# Side-chain replacements in a minibinder against a DUF4288 protein

A tyrosine on a loop marks this site on the target, a DUF4288 domain-containing protein from Sphingobacteriaceae. The site also takes in strands bearing hydrophobic side chains and a helix that ends in lysines and an arginine.

Target sequence: MNWFVAKMIFQIEGSESSYPQFDEQLRLIDAINEELALEMAHQLGYIYQDELKSNKQTTVKWKFVAVTELEHLGNLEHGKEIHYHIVEPDNLENYLCFIDEKANALRKRKTA

Starting binder, 80 residues: NPDNYVSIASDEITAVLDKEDLSVSFYDAETGEELDPDLVESEVPYDGDEPTSVTAQYGNYSVLALLEDGEWDLFLKKHQ

Backbone model:
């Protein structure tokens, strides 16, 4: 198999939404090359659009916006780097607090 | 049906928002048992002193709660 990972962005649009929200999804794609993988990623973006009804019968939609990243993985194996992003935060202390909170949330999980 | 709670359900899972503390709980729709709260991740963004939404996640399910005109609209999504 020749794997790629694509980052897909969906905007959450509602009839009464005051604040726009977005869903960032990562999806695996089996394709023979990058050009095909990008085409398949766009097709998946449109396929995975969604419409949800609320408990009060209002509606929101997951509208596909774009594929923003595409990485070639090849074969999957333990320890493979599948995504990277070098970050330069504008406030080091806030960033360190944020990552520590995320790490603590994982440590509080009970093992499945 | 207490006024402090709002819920939304699918065939597999029920999500319940506590309007007092903005916590979200998930329940197995078949057994009615509460799913492990330690596995729930949630966020509550604020605009000043007012919450704008609640997002919560358990497994491949997420809940989006939107506050409009003093009432919570809940949306349940299964990520696939």

All structures and effects on binding here are computed rather than measured, reflecting how a structure prediction model judges the interface.

At the start, the binder's last strand runs along target residues L52 to V60, and a binder loop touches the tyrosine, target Y19. Each design is built on and compared with the running best, initially the starting binder.

## L66I/L74F

L66I/L74F is predicted to be deleterious and is dropped. Binder L66 grazes target Q21 and V60, whereas isoleucine lies against target S15 and S17. Binder position 74 keeps its backbone hydrogen bonds to target N55, and the ring finds no new partner. Either replacement could be responsible.

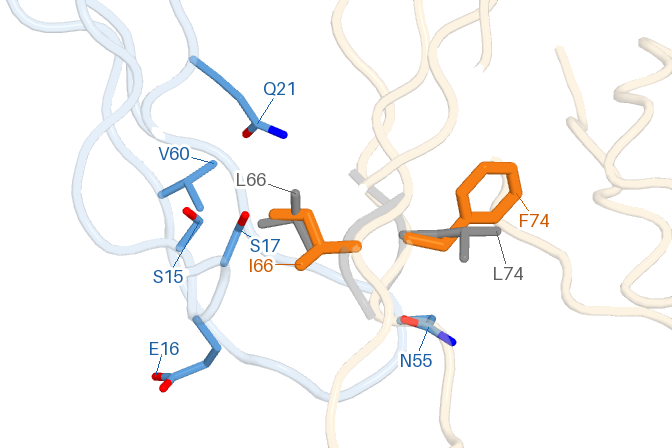
L66I/L74F with target S15, S17, Q21, N55 and V60; old side chains are gray, new ones orange and target residues blue. Only one of the repeated predictions is pictured each time, with dashes for its possible hydrogen bonds; the text follows the consensus of the predictions, so the two can differ.

## D36E

D36E is predicted to be neutral, so the running best stands. Neither acid makes lasting contact with the target from this binder loop, which may be why the extra length matters little.

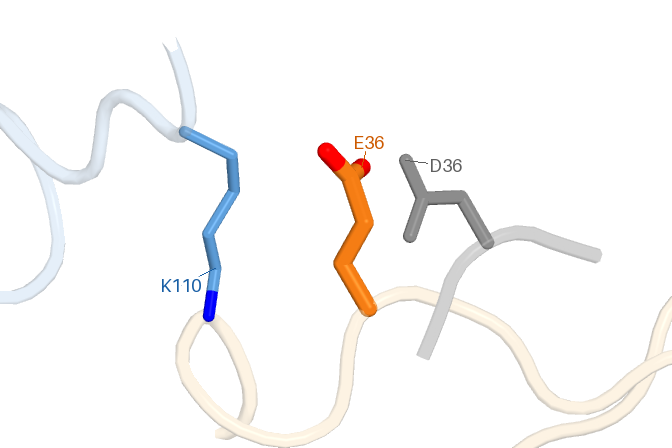
D36E with target K110.

## D36L

Predicted binding is about the same with D36L, which is not kept. Unlike aspartate, leucine rests on target R109 and K110, and binder D38 and E41 gain salt bridges to target K108 and K102. Binder L64 leaves target I12, however, possibly offsetting these gains.

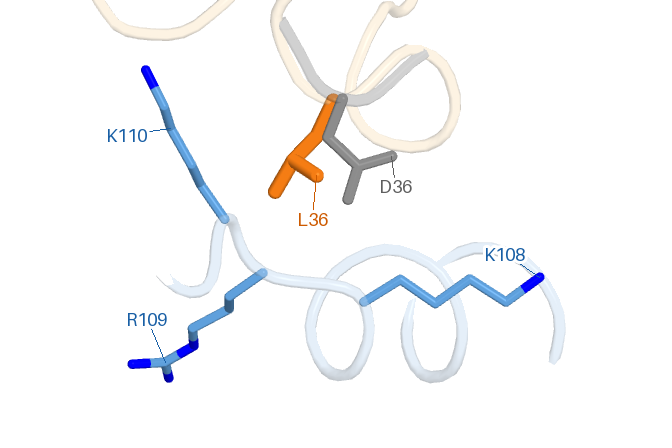
D36L with target K108, R109 and K110, the old binder overlaid on the new pose.

## L39K/K77N

L39K/K77N is far less likely to bind, by the model, and no reliable placement emerges. Beforehand, binder L39 touches target R109, while binder K77 pairs with target D50 and lies across L52 and W62. Lysine at 39 may repel the arginine, and asparagine at 77 lacks lysine's charge and reach.

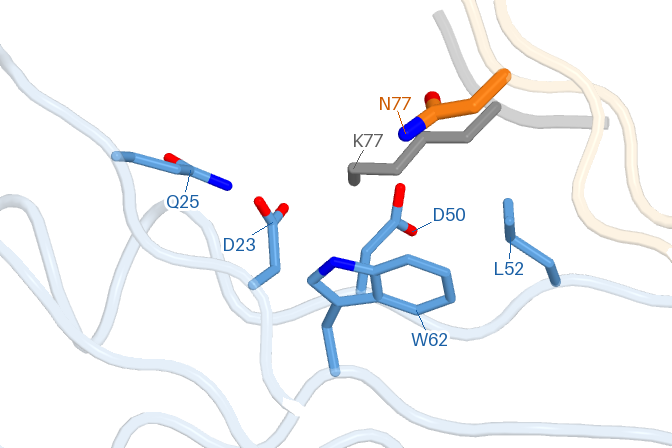
K77N with target D50, L52 and W62.

## D73Y/K77R

The predicted effect of D73Y/K77R is strongly negative. Binder position 73 trades a salt bridge to target K56 and a hydrogen bond to T58 for packing against those residues and S54. Binder R77 keeps the lysine's partners and adds a salt bridge to target D23. Losing the aspartate's polar bonds is a plausible cause, though the bulkier arginine may contribute.

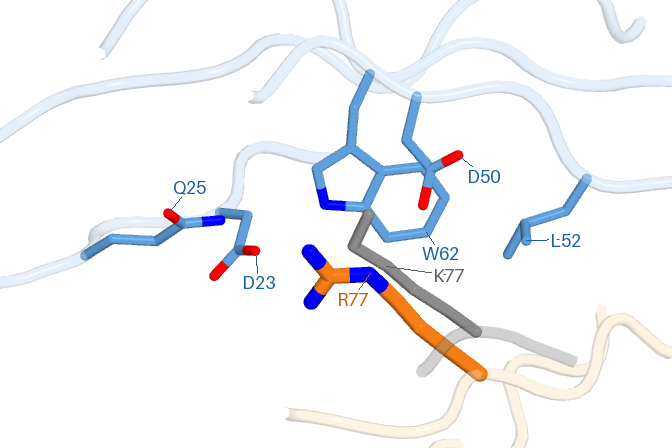
K77R with target D23, D50, L52 and W62.

## L39A/L64K

L39A/L64K is predicted to bind much worse, and its position on the target is uncertain. Alanine shortens the side chain that meets target R109. Lysine replaces a leucine seated against target I12 and Q21, where burying a charge would probably be costly.

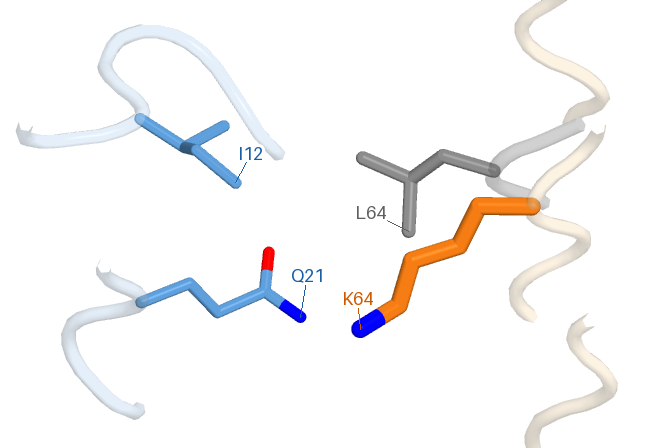
L64K with target I12 and Q21.

## F75V

F75V is predicted to be beneficial and becomes the running best. On the binder's last strand, phenylalanine spreads over target L52 to S54 and T58 to V60. Valine instead sits among target Y19, L52, V60 and W62.

Target Y19 loses contacts with binder D47 and T52 and meets binder L64 and L66, with L64 also reaching target W62. The smaller, strand-favoring valine seems to make room for the tyrosine within a shared hydrophobic cluster.

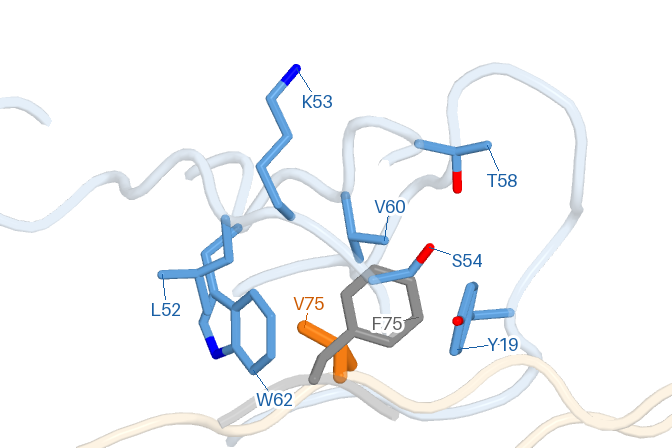
F75V with target Y19, L52, V60 and W62.

## E41F/E71H

Added to F75V, E41F/E71H is predicted to be strongly deleterious. Binder strand residue E41 only skims target K102 and R109, while phenylalanine lies on A105 and R109. Binder H71 loses the glutamate's salt bridge to target K56, and target Y19 returns to the binder loop. Removing acids that face basic residues may outweigh the added packing.

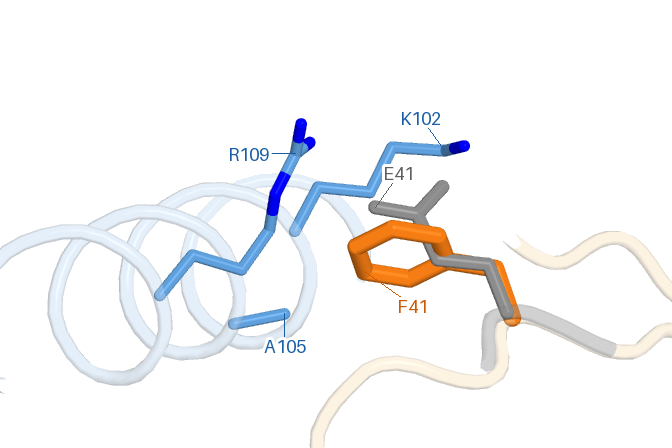
E41F with target K102, A105 and R109.

## L64M/L74Y

L64M/L74Y is much less likely to bind, by the model. Binder M64 keeps target I12 and Q21 but loses Y19 and W62, suggesting that branched leucine fills the cluster better. Binder Y74 merely preserves the existing contacts with target N55. The two effects cannot be separated.

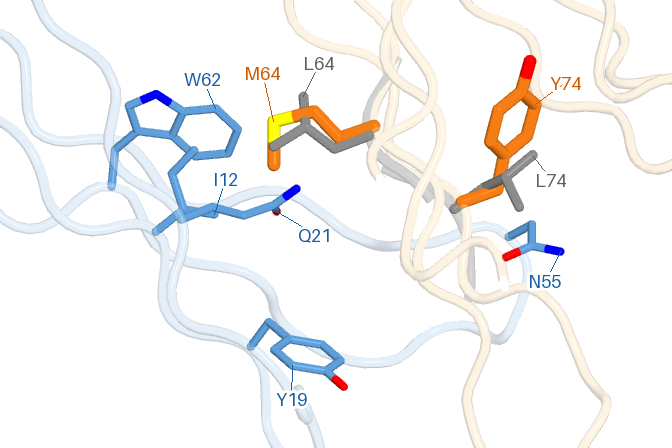
L64M/L74Y with target I12, Y19, Q21, N55 and W62.

## W72R/L76W

For W72R/L76W the predicted effect is strongly negative, with no dependable arrangement of the complex. In the running best, binder W72 bonds to target N55 through its backbone, and binder L76 hardly reaches target L52. Since side chains alternate along a strand, both probably face away from binder V75 and may support the binder's own fold.

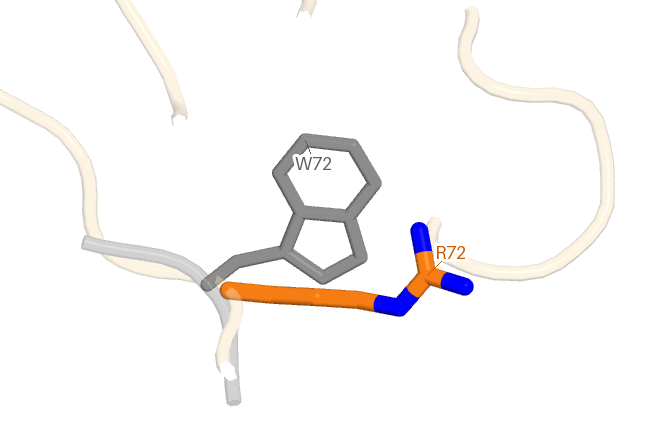
W72R, with the variant overlaid on the earlier design's pose.

## I8P

I8P is predicted to bind worse. Proline touches target S54 and N55 just as isoleucine does, but binder E71 loses its salt bridge to target K56, and some contacts with target S17 disappear. Lacking a backbone amide hydrogen, proline may disturb the binder's first strand.

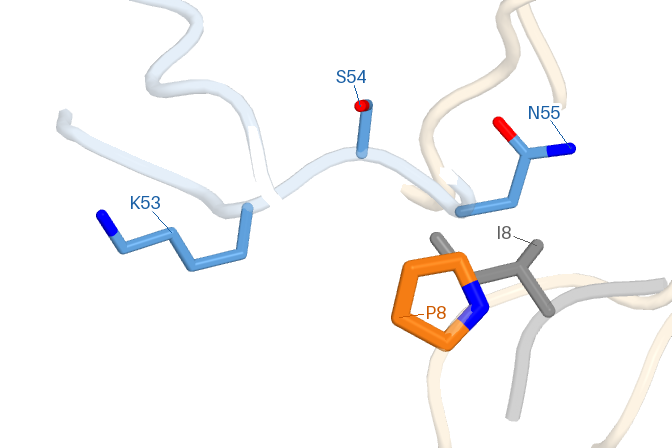
I8P with target K53, S54 and N55.

## E68R

The charge reversal E68R has a negative predicted effect. Binder E68 hydrogen-bonds to target S17, whereas arginine only brushes target G14, S15 and T58 to V60. Target Y19 also leaves binder L64 and L66, so the glutamate may help hold the tyrosine's loop in place.

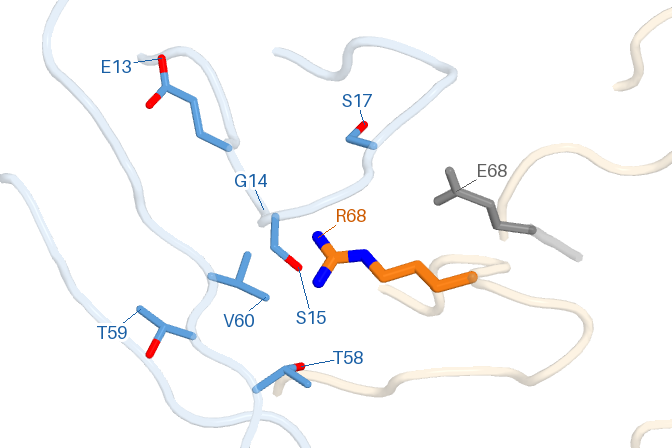
E68R with target G14, S15, S17 and T58 to V60.

## I8T

I8T is predicted to be deleterious. Threonine gives up isoleucine's packing against target S54 and scarcely meets N55, and binder W72 loses its backbone bond to that asparagine. Taken with proline, this suggests that position 8 needs both hydrophobic bulk and a regular strand backbone.

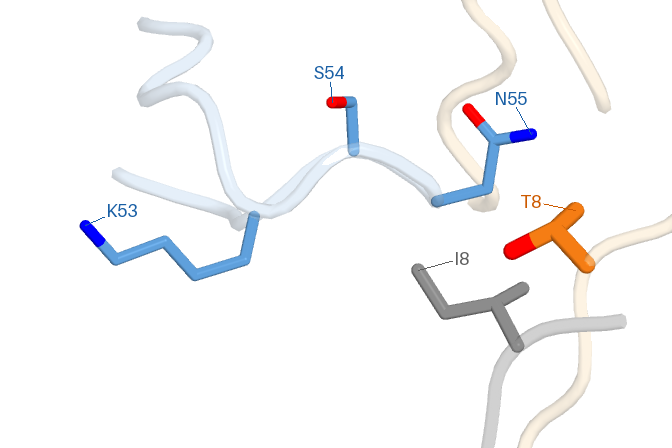
I8T with target K53, S54 and N55.

## D38W/L39A

D38W/L39A is predicted to bind better and joins F75V in the running best. Binder loop residue D38 has only marginal contact with target K108, but tryptophan covers A105, K108 and R109 at the helix end. Binder A39 still touches target R109, and binder D36 gains a hydrogen bond to the backbone of target K110.

The indole plausibly suits the alanine and the long aliphatic stems of the basic residues, although neither replacement is tested alone.

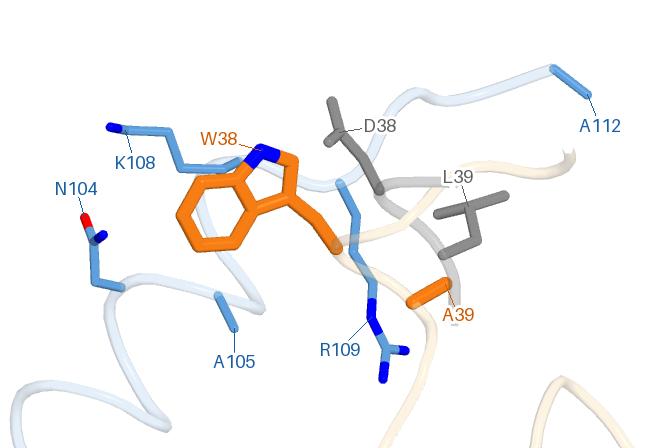
D38W/L39A with target A105, K108 and R109.

## S7Y

S7Y is predicted to be neutral and is not carried forward. Serine and tyrosine alike only graze target N55 from the binder's first strand, so the ring appears to add nothing.

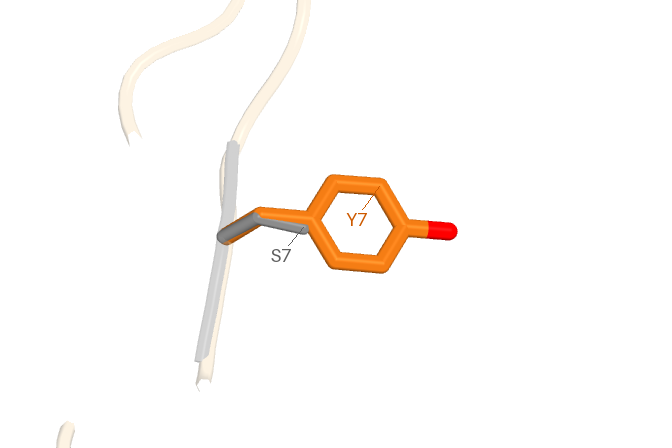
S7Y on the binder.

## E20D/T55V

E20D/T55V leaves predicted binding about level and is set aside. Binder loop position 20 has no consistent target partner with either acid. Binder V55 loses threonine's contact with target Q21, and target Y19 shifts from binder L64 and L66 to D47 and T52. The contacts do not explain why this shift is tolerated.

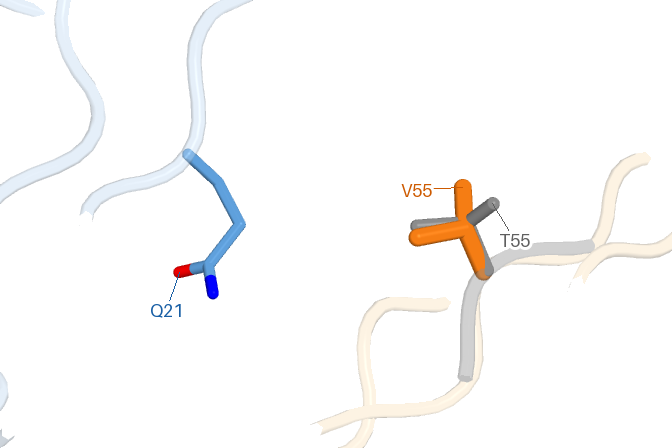
T55V with target Q21.

## P2D

The predicted effect of P2D is neutral, leaving the running best unchanged. Neither residue engages the target steadily from the binder's N-terminal loop. Target Y19 again moves toward binder D47 and T52, so its placement may vary readily and cannot alone account for outcomes.

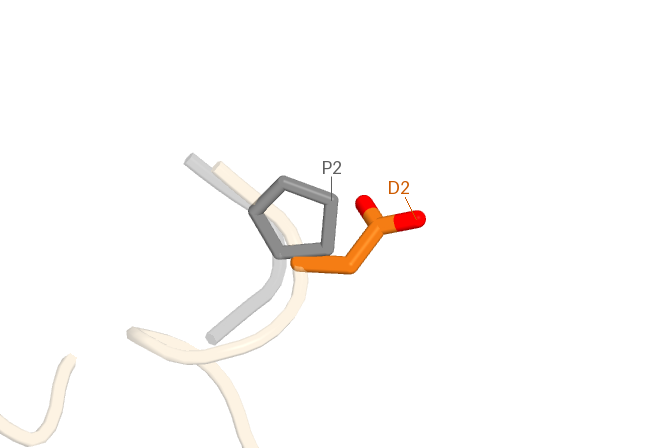
P2D on the binder.

## S53H/L76F

S53H/L76F is less likely to bind, by the model. Binder strand residue S53 lightly touches target P20 and Q21, while histidine leans on target Y19, which loses binder L64. Binder position 76 stays at the fringe of target L52. Histidine may compete for the tyrosine, or phenylalanine may strain the binder's fold.

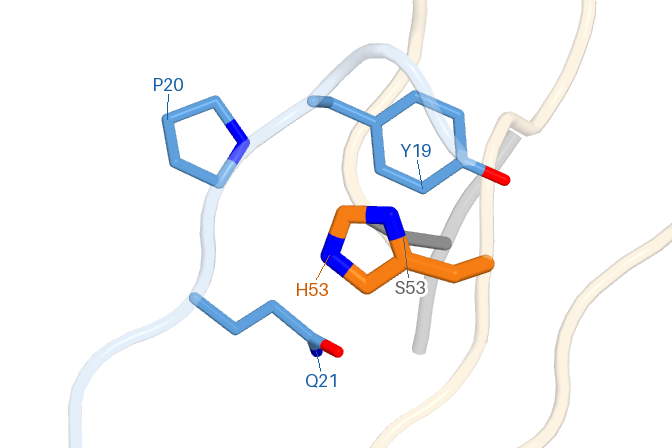
S53H with target Y19, P20 and Q21.

## D38W/L39A/F75V

The best design overall carries D38W/L39A/F75V. It is predicted to bind far better than the start, with a confidently modelled interface.

Final sequence: NPDNYVSIASDEITAVLDKEDLSVSFYDAETGEELDPWAVESEVPYDGDEPTSVTAQYGNYSVLALLEDGEWDLVLKKHQ

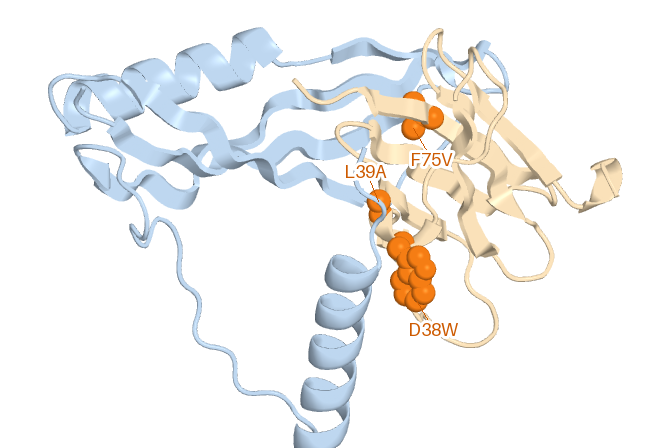
The final complex, with the target pale blue, the binder pale orange and the D38W/L39A/F75V side chains as orange spheres.

The predictions favor a compact aliphatic center: valine at binder position 75 and leucines at 64 and 66, together meeting target I12, Y19, L52, V60 and W62. Beside it, the backbones of binder W72 and L74 bond to target N55, with isoleucine at binder position 8 alongside. Against the target's helix end, they favor a broad aromatic at binder position 38 together with a small residue at 39.

Around the rim, they favor complementary polar groups: binder K77 with target D50, binder E71 with target K56, binder E41 with target K102, and binder E68 and D73 with target S17.

Replacements to avoid, by the model, are proline or threonine at binder position 8 and arginine at 68. Paired replacements also argue, less specifically, against removing the rim charges, placing lysine or methionine at 64, or putting aromatics at 74 and 76.